# Design review: a minibinder against MraZ

The starting design was a 70-residue minibinder that lay with two helices against the transcriptional regulator MraZ.

Target sequence: MFRGATQINLDSKGRLTVPTRYRAMLNEESQGQMVCTIDLHQPCLLLYTLSEWEIIEEKLSRLSSMNPAERRVQRLLLGHASECQMDSAGRLLLANTLRQHAGLVKEVMLVGQFNKFELWDEQAWYQQVKDDIAAEQSTQEPLSVRLQELSL

Starting design: RTEREEDKEAAFYGLALNLAFVRLHGSSDDPAARAWKQSGRRLVARSRERFGEEAEQNPDFQELERLALQ

In silico complex, binder last:
Amino acid sequence: MFRGATQINLDSKGRLTVPTRYRAMLNEESQGQMVCTIDLHQPCLLLYTLSEWEIIEEKLSRLSSMNPAERRVQRLLLGHASECQMDSAGRLLLANTLRQHAGLVKEVMLVGQFNKFELWDEQAWYQQVKDDIAAEQSTQEPLSVRLQELSL
Amino acid sequence: RTEREEDKEAAFYGLALNLAFVRLHGSSDDPAARAWKQSGRRLVARSRERFGEEAEQNPDFQELERLALQ
């Protein structure tokens, strides 16, 4: 299970270096095979191990292509899915179209989110955090049932 | 096809995709709408910096710039 945010840099070829603490597990789980795609809700990328992506793929395969909303989800997630392999130096090459979509140039945040990573432009991540804090302070949104029940 | 032309094609695809997400949320004030507009502003600025007039003449650039500044 992935957690926390780590600043990393892309090189001029668009490769990121996976933090050392993750490499053993990624090699054990999928031999360093990863899948990157777009997020449907935020202007960032999602990065899965191949084994976790296959679980997502199976879920997507059960959607009906005749249902327009379900077909759109399939097209967006599968259509932008790009396989990438972590090399022996821990580097992953991100597809150029994905980097352009998420605005990834040099400073990137690798954000652990349970079963996957998110990849953000660093400044976009900090702005998102600032916006989240502001929304929490305004308290304009009603809490979901699950949030009302949450004890921290 | 040169590396620069491939980069331009990828950048322009990114503009079109971001524009689609901005339009999906419309004039909504929800957090997702703000995030996509902010992303759009960054992509517009980046494309102008890299490609100048070629970017500015792109219809998706023009529309994204218009919607992201609202």

Binder helix 1 ran from target Asn96 and Thr97, past His80, to a hydrophobic patch at Ile38 and Leu40. Helix 2 covered the target's His41–Pro43 loop and reached Asp131, and both helices touched target His101. All structures and effects on binding here are computed judgments of a modelled interface, not measurements. Mutations always refer to the binder, and each mutant was built on the running best and compared with it.

## 1. W36Y/Q38Y

On binder helix 2, Trp36 lay against target His41, Gln42, Pro43 and His101 and hydrogen-bonded to the His41 backbone, while Gln38 bonded to target Asp131. The mutant underperformed in silico and was dropped. Tyr36 bonded instead to the target backbone at Asp39 and Gln42, and Tyr38 traded Asp131 for target Ala124 and Gln127. Either change could have been responsible.

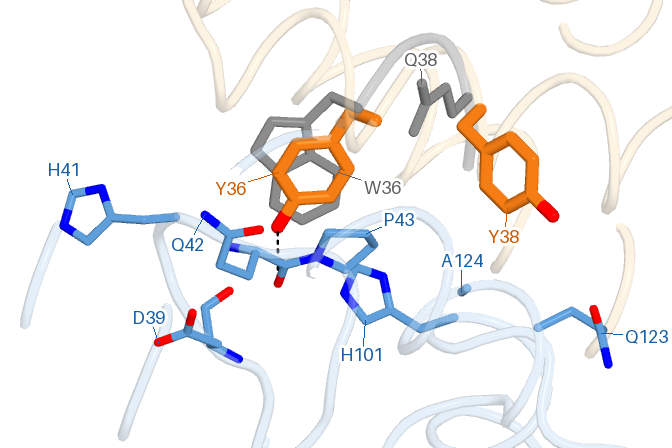
W36Y/Q38Y near target His41, Pro43 and Ala124, with old side chains gray, new ones orange and target residues blue. Only one of the repeated predictions is pictured each time, with dashes for its possible hydrogen bonds; only those that persist from model to model count as bonds in the text.

## 2. N18T

Asn18, on binder helix 1, only grazed target His101. Predicted binding was essentially unchanged, so asparagine stayed. Thr18 formed a hydrogen bond to that histidine, which may only have offset the cost of shedding water.

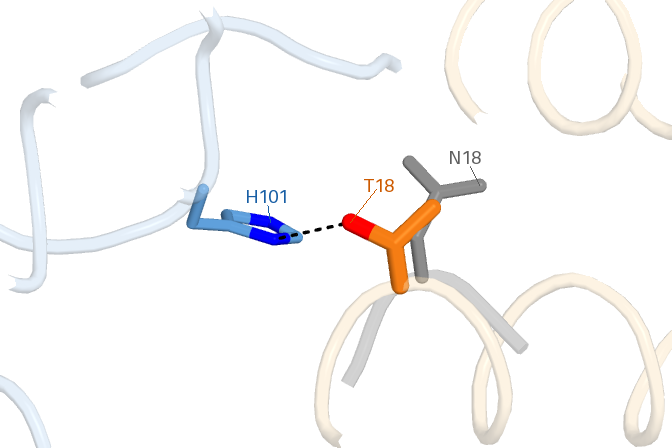
N18T beside target His101.

## 3. Q38R

Binder Gln38 shared a hydrogen bond with target Asp131. The arginine mutant was a better predicted binder and became the running best. Arg38 formed a salt bridge with that aspartate and rested against target Gln127, so its charge and reach probably helped in this background.

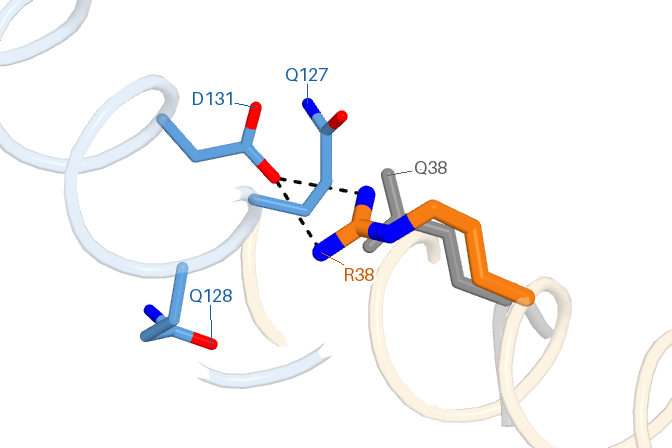
Q38R with target Gln127, Gln128 and Asp131.

## 4. A10E

Ala10, on binder helix 1, nestled against target Asn96 and Thr97. Glutamate was computed to be strongly unfavorable and was discarded. It gained a hydrogen bond to Asn96 but lost Thr97, suggesting that a long, charged side chain fitted this close approach poorly.

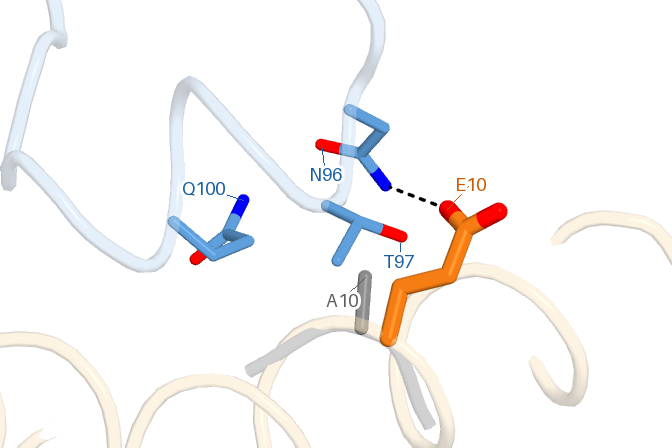
A10E with target Asn96, Thr97 and Gln100.

## 5. N18K

Binder Asn18 still had only glancing contact with target His101. Lysine gave a far poorer predicted binder and was rejected. It bonded to the His101 backbone, but the binder lost contacts with target Ile38, Thr97 and Gln100. Accommodating the longer chain may have shifted the helices.

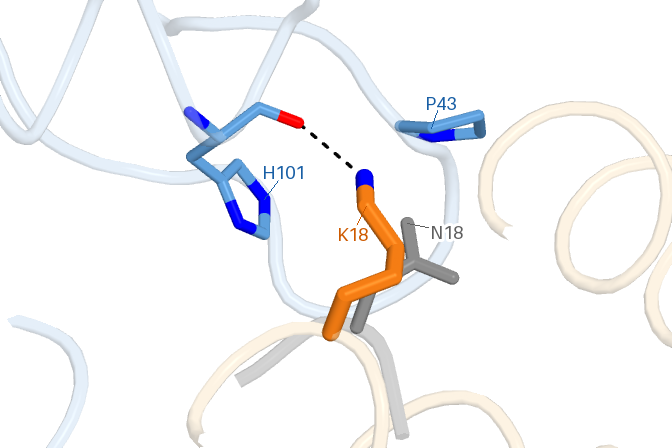
N18K near target Pro43 and His101.

## 6. Y13Q/W36Y

Binder Tyr13 bonded to target His80 and touched Thr97, while binder Trp36 held the target's His41–Pro43 loop. The pair underperformed badly in silico and was dropped. No reliable binding pose emerged, leaving no contacts to interpret, although both mutants carrying Tyr36 had now fallen short.

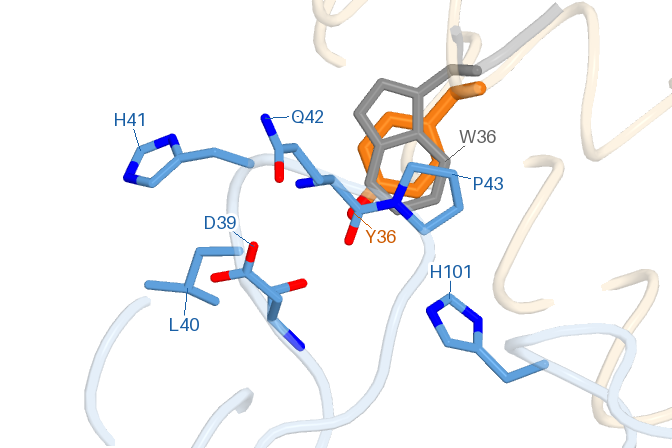
W36Y beside target Asp39 through Pro43 and His101.

## 7. W36Q/R38N

Binder Trp36 spanned the target loop and His101, and binder Arg38 paired with target Asp131. Replacing both was computed to be highly unfavorable, and neither change was kept. The binder could not be placed with confidence. Losing the large ring, the charge or both may have been the cause.

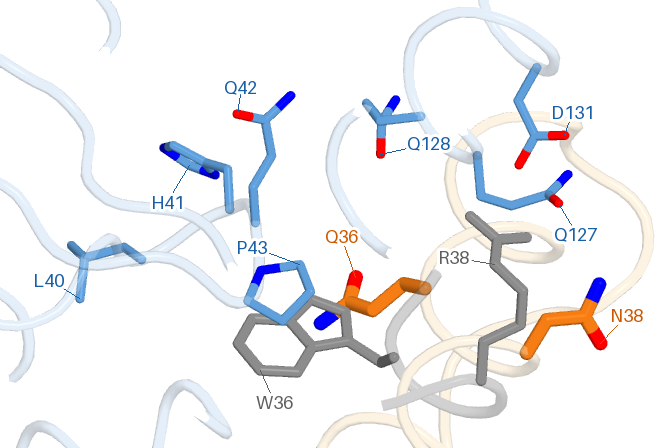
W36Q/R38N laid onto the earlier design's pose, near target His41, Pro43, Gln127 and Asp131.

## 8. F21Y

Phe21, on binder helix 1, sat against target Ile38, Leu40 and His101. The tyrosine mutant was a much poorer predicted binder and was set aside. Its placement was uncertain, but the only addition was a hydroxyl, which this largely hydrophobic patch probably lacked the room or a partner to accept.

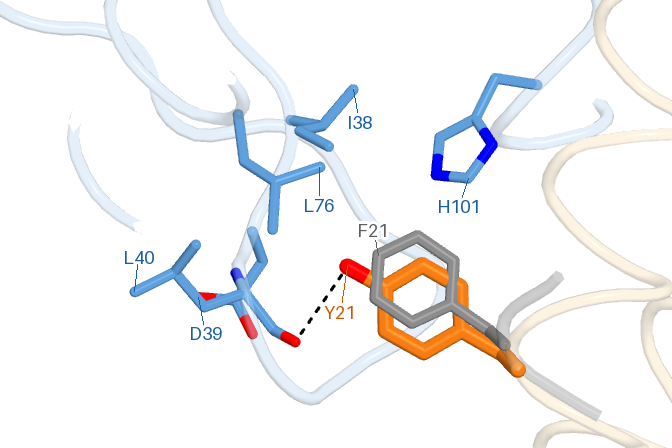
F21Y with target Ile38, Leu40, Leu76 and His101.

## 9. G14A

Gly14, on binder helix 1, scarcely reached target His101. Alanine outperformed it in silico and joined the running best. The new methyl group met target Gln100, which also gained a hydrogen bond from binder Asp7. Alanine plausibly filled a small gap, and it generally supports a helix better than glycine does.

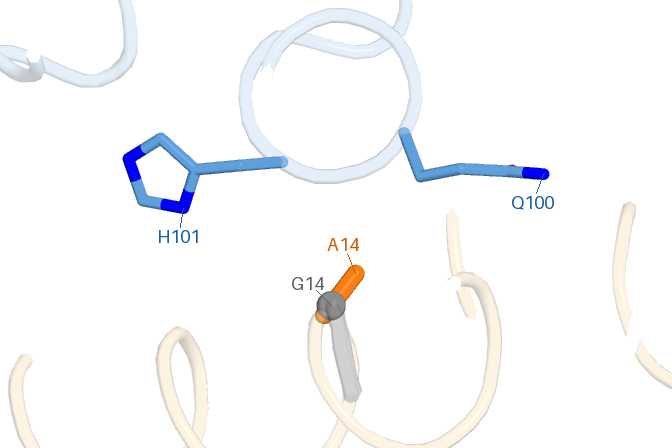
G14A beside target Gln100 and His101.

## 10. L17D

Leu17, on binder helix 1, leaned on target His80 and His101. Aspartate was computed to be very unfavorable, so leucine remained. Asp17 bonded to target His80 but lost the packing against both rings. One polar bond apparently could not replace that nonpolar surface.

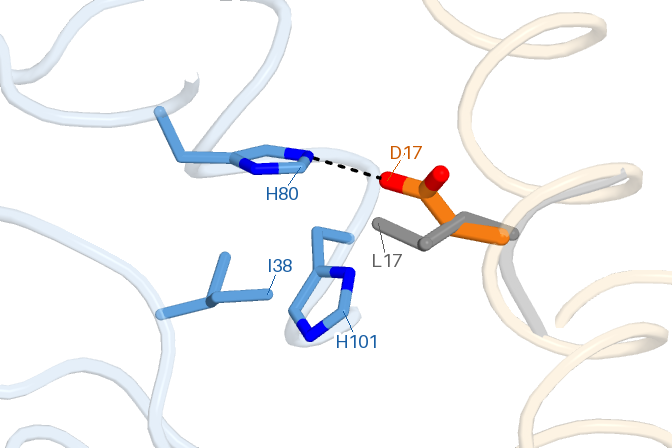
L17D among target Ile38, His80 and His101.

## 11. L17A

Binder Leu17, still against target His80 and His101, was next changed to alanine. This mutant was a far poorer predicted binder and was discarded. Ala17 kept only a faint contact with target His101. Because alanine adds no charge, the result suggested that leucine's hydrophobic bulk itself mattered.

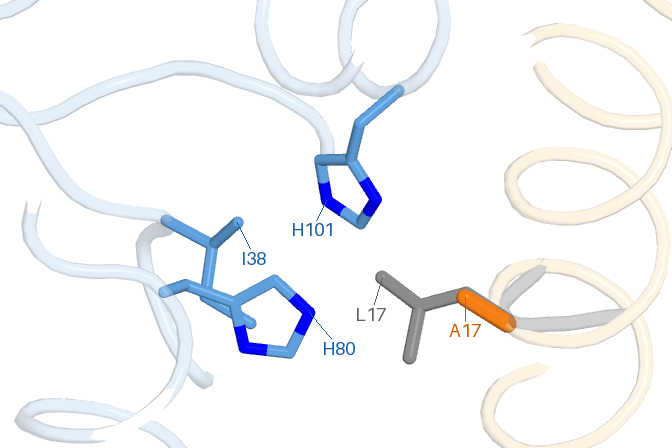
L17A among target Ile38, His80 and His101.

## 12. E6K/W36L

Binder Glu6 brushed target Asn96, and binder Trp36 engaged the target loop and His101. In silico the mutant underperformed by a wide margin, and it was dropped. No dependable pose was found. Leucine lacks tryptophan's broad ring and side-chain hydrogen-bond donor, a plausible cause, though the charge reversal was not tested separately.

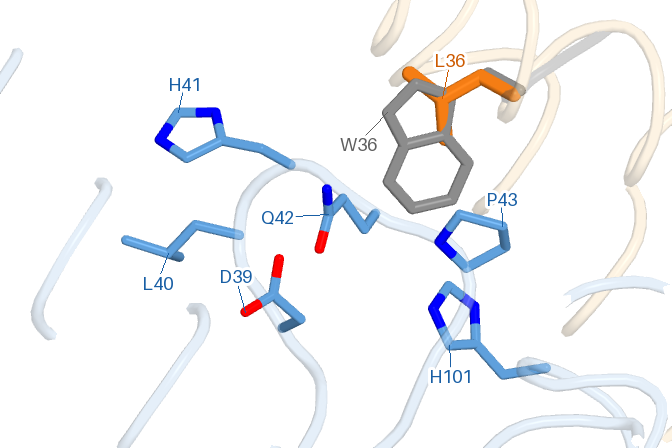
W36L beside target Asp39 through Pro43 and His101.

## 13. E6S/W36S

The same binder residues, Glu6 near target Asn96 and Trp36 on the target loop, both became serine. The result was a much poorer predicted binder, also rejected. Its pose was again unresolved. Every mutant lacking Trp36 had lost ground, which implicated the tryptophan even though each carried a second mutation.

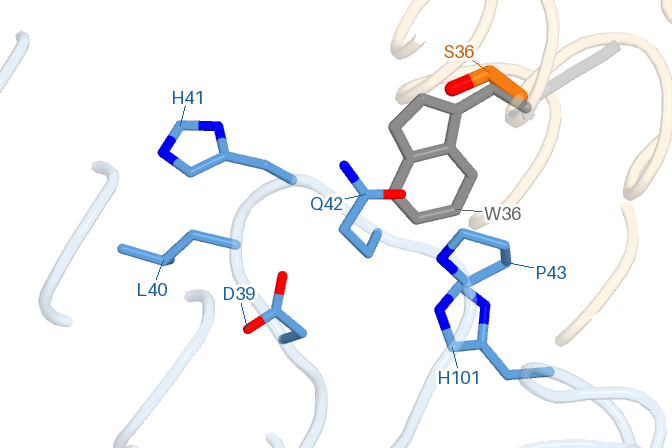
W36S beside target Asp39 through Pro43 and His101.

## 14. F21I

Binder Phe21 covered target Ile38, Leu40 and His101. The mutation was computed to be unfavorable and was not kept. Ile21 retained only marginal contact with target His101. Although hydrophobic, isoleucine branches close to the backbone, a shape that may have kept it from reaching the patch.

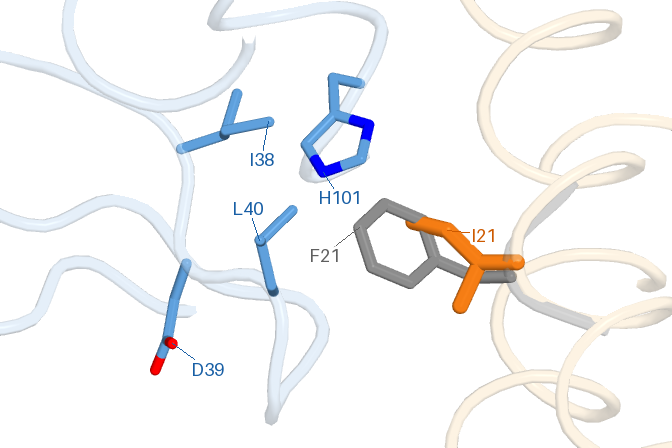
F21I with target Ile38, Leu40 and His101.

## 15. A10H/A35L

Binder Ala10 touched target Asn96 and Thr97, and Ala35, on binder helix 2, touched target Pro43. The mutant was a poorer predicted binder, so both alanines stayed. His10 added a bond to target Thr97 and Leu35 reached target Gln42, but binder Trp36 lost its bond to the target backbone. Extra bulk at either site may have disturbed the tryptophan's seating.

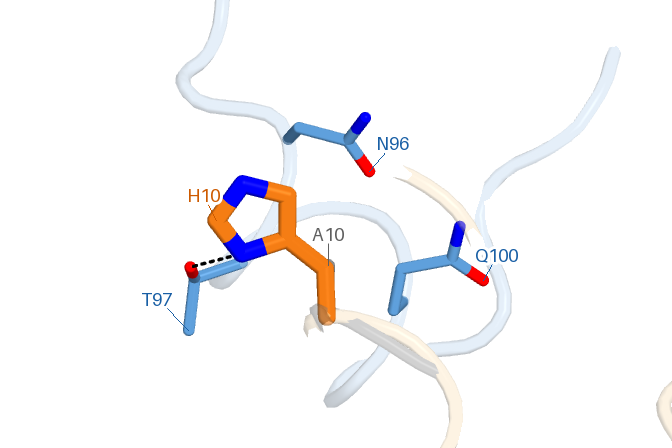
A10H with target Asn96, Thr97 and Gln100.

## 16. A20E/F21L

Binder Ala20 had no consistent target contact, while its neighbor Phe21 lay on target Ile38, Leu40 and His101. Together the mutations were computed to be favorable, and both were carried forward. Glu20 lightly touched target Arg75 and Leu76, and Leu21 rested on target Leu40. Target His101 gained packing from binder Ala14 and a bond to its backbone from binder Asn18. Attraction to the arginine, a closer fit allowed by leucine, or both could explain the gain.

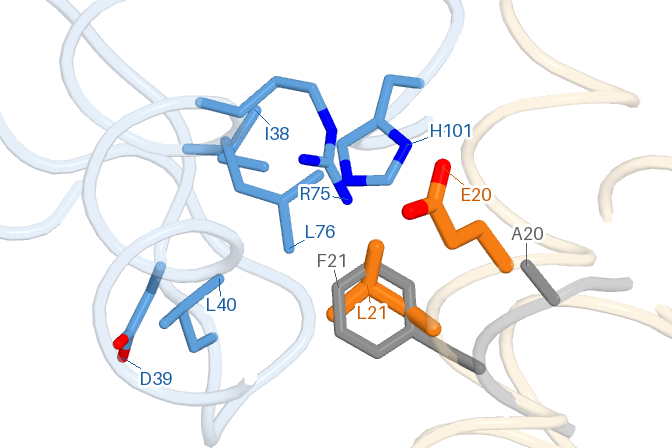
A20E/F21L with target Ile38, Leu40, Arg75, Leu76 and His101.

## 17. D7N/E20D

Binder Asp7 hydrogen-bonded to target Asn96 and Gln100, and binder Glu20 skimmed target Arg75 and Leu76. The mutant underperformed in silico and was dropped. Asn7 lost the bonds to target Gln100, Asp20 made no lasting contact, and binder Arg42 lost a salt bridge to target Asp121. The missing charge at position 7 or the shorter reach at position 20 may have been responsible.

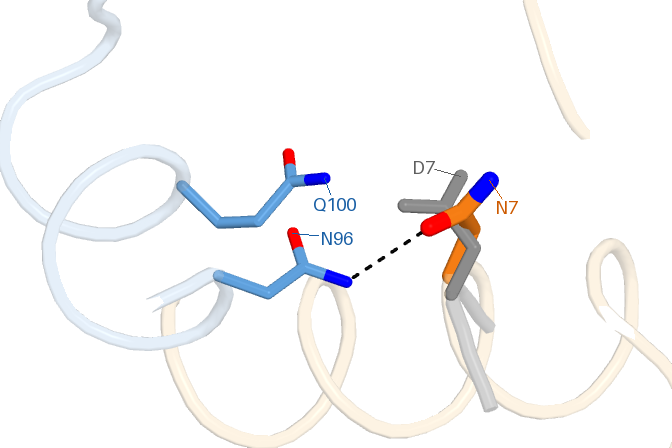
D7N beside target Asn96 and Gln100.

## 18. Y13Q/N18T

Binder Tyr13 lay against and bonded to target His80, while binder Asn18 bonded to the backbone and side chain of target His101. This mutant was a better predicted binder and became the running best. Gln13 switched to target Thr97, with both packing and a hydrogen bond, and Thr18 kept one bond to target His101. N18T alone had been neutral, but in a different background, so neither mutation could be credited. Tolerance of Gln13 here cast further suspicion on W36Y in mutant 6.

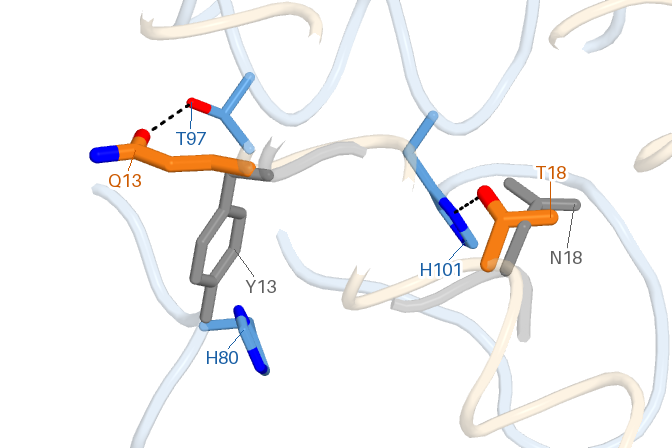
Y13Q/N18T with target His80, Thr97 and His101.

## 19. R38A

Binder Arg38 rested on target Gln127 and formed a salt bridge with Asp131. Alanine performed about equally in silico, and arginine was retained. Ala38 had no stable target contact, and binder Arg42 lost its hold on target Gly103 and Asp121. The contacts did not explain the neutral outcome; these interactions may have been dispensable by this stage.

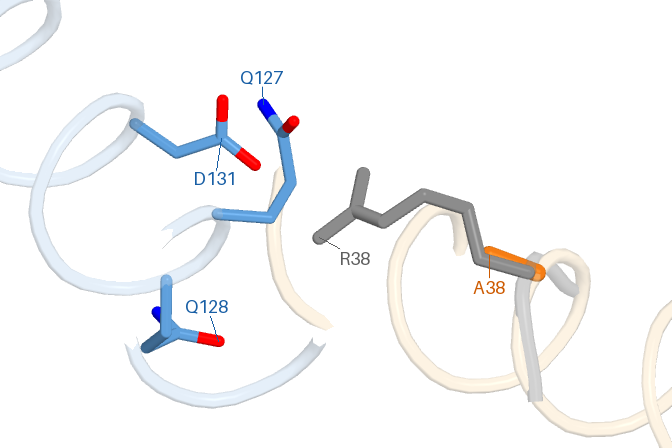
R38A with target Gln127, Gln128 and Asp131.

## The best design

Mutant 18, carrying Y13Q/G14A/N18T/A20E/F21L/Q38R, was the best overall. It was a far better predicted binder than the starting design, with a confidently modelled interface.

Final design: RTEREEDKEAAFQALALTLELVRLHGSSDDPAARAWKRSGRRLVARSRERFGEEAEQNPDFQELERLALQ

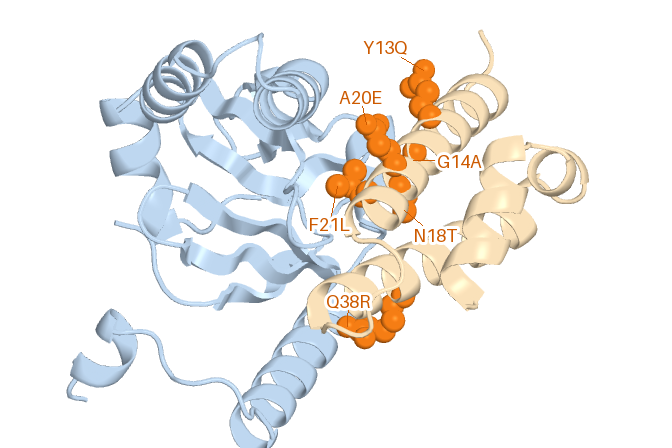
The final complex, with the target pale blue, the binder pale orange and side chains that differ from the start as orange spheres.

## What MraZ wants from a binder

The predictions favored a well-fitted hydrophobic center. Binder Leu17, against target Ile38, His80 and His101, had the clearest support from single mutations. Trp36 appeared to anchor the binder on the target's His41–Pro43 loop, though that evidence came from double mutants. At binder position 21, over target Leu40, phenylalanine outperformed isoleucine and tyrosine in silico, and leucine did better still when paired with Glu20, which formed a salt bridge to target Arg75 in the final model.

Along the target helix from Asn96 to His101, the predictions favored alanine at binder positions 10 and 14, flanked by hydrogen bonds from Asp7, Gln13 and Thr18. The evidence for those three polar residues came mostly from paired changes. Binder Arg38, opposite target Asp131, helped early but later seemed optional.

The predictions argued against replacing binder Trp36, shrinking or charging Leu17, and placing glutamate at position 10, lysine at 18 or tyrosine at 21. A new hydrogen bond repeatedly failed to make up for lost packing, so the favored designs preserved the close fit and arranged polar contacts around it.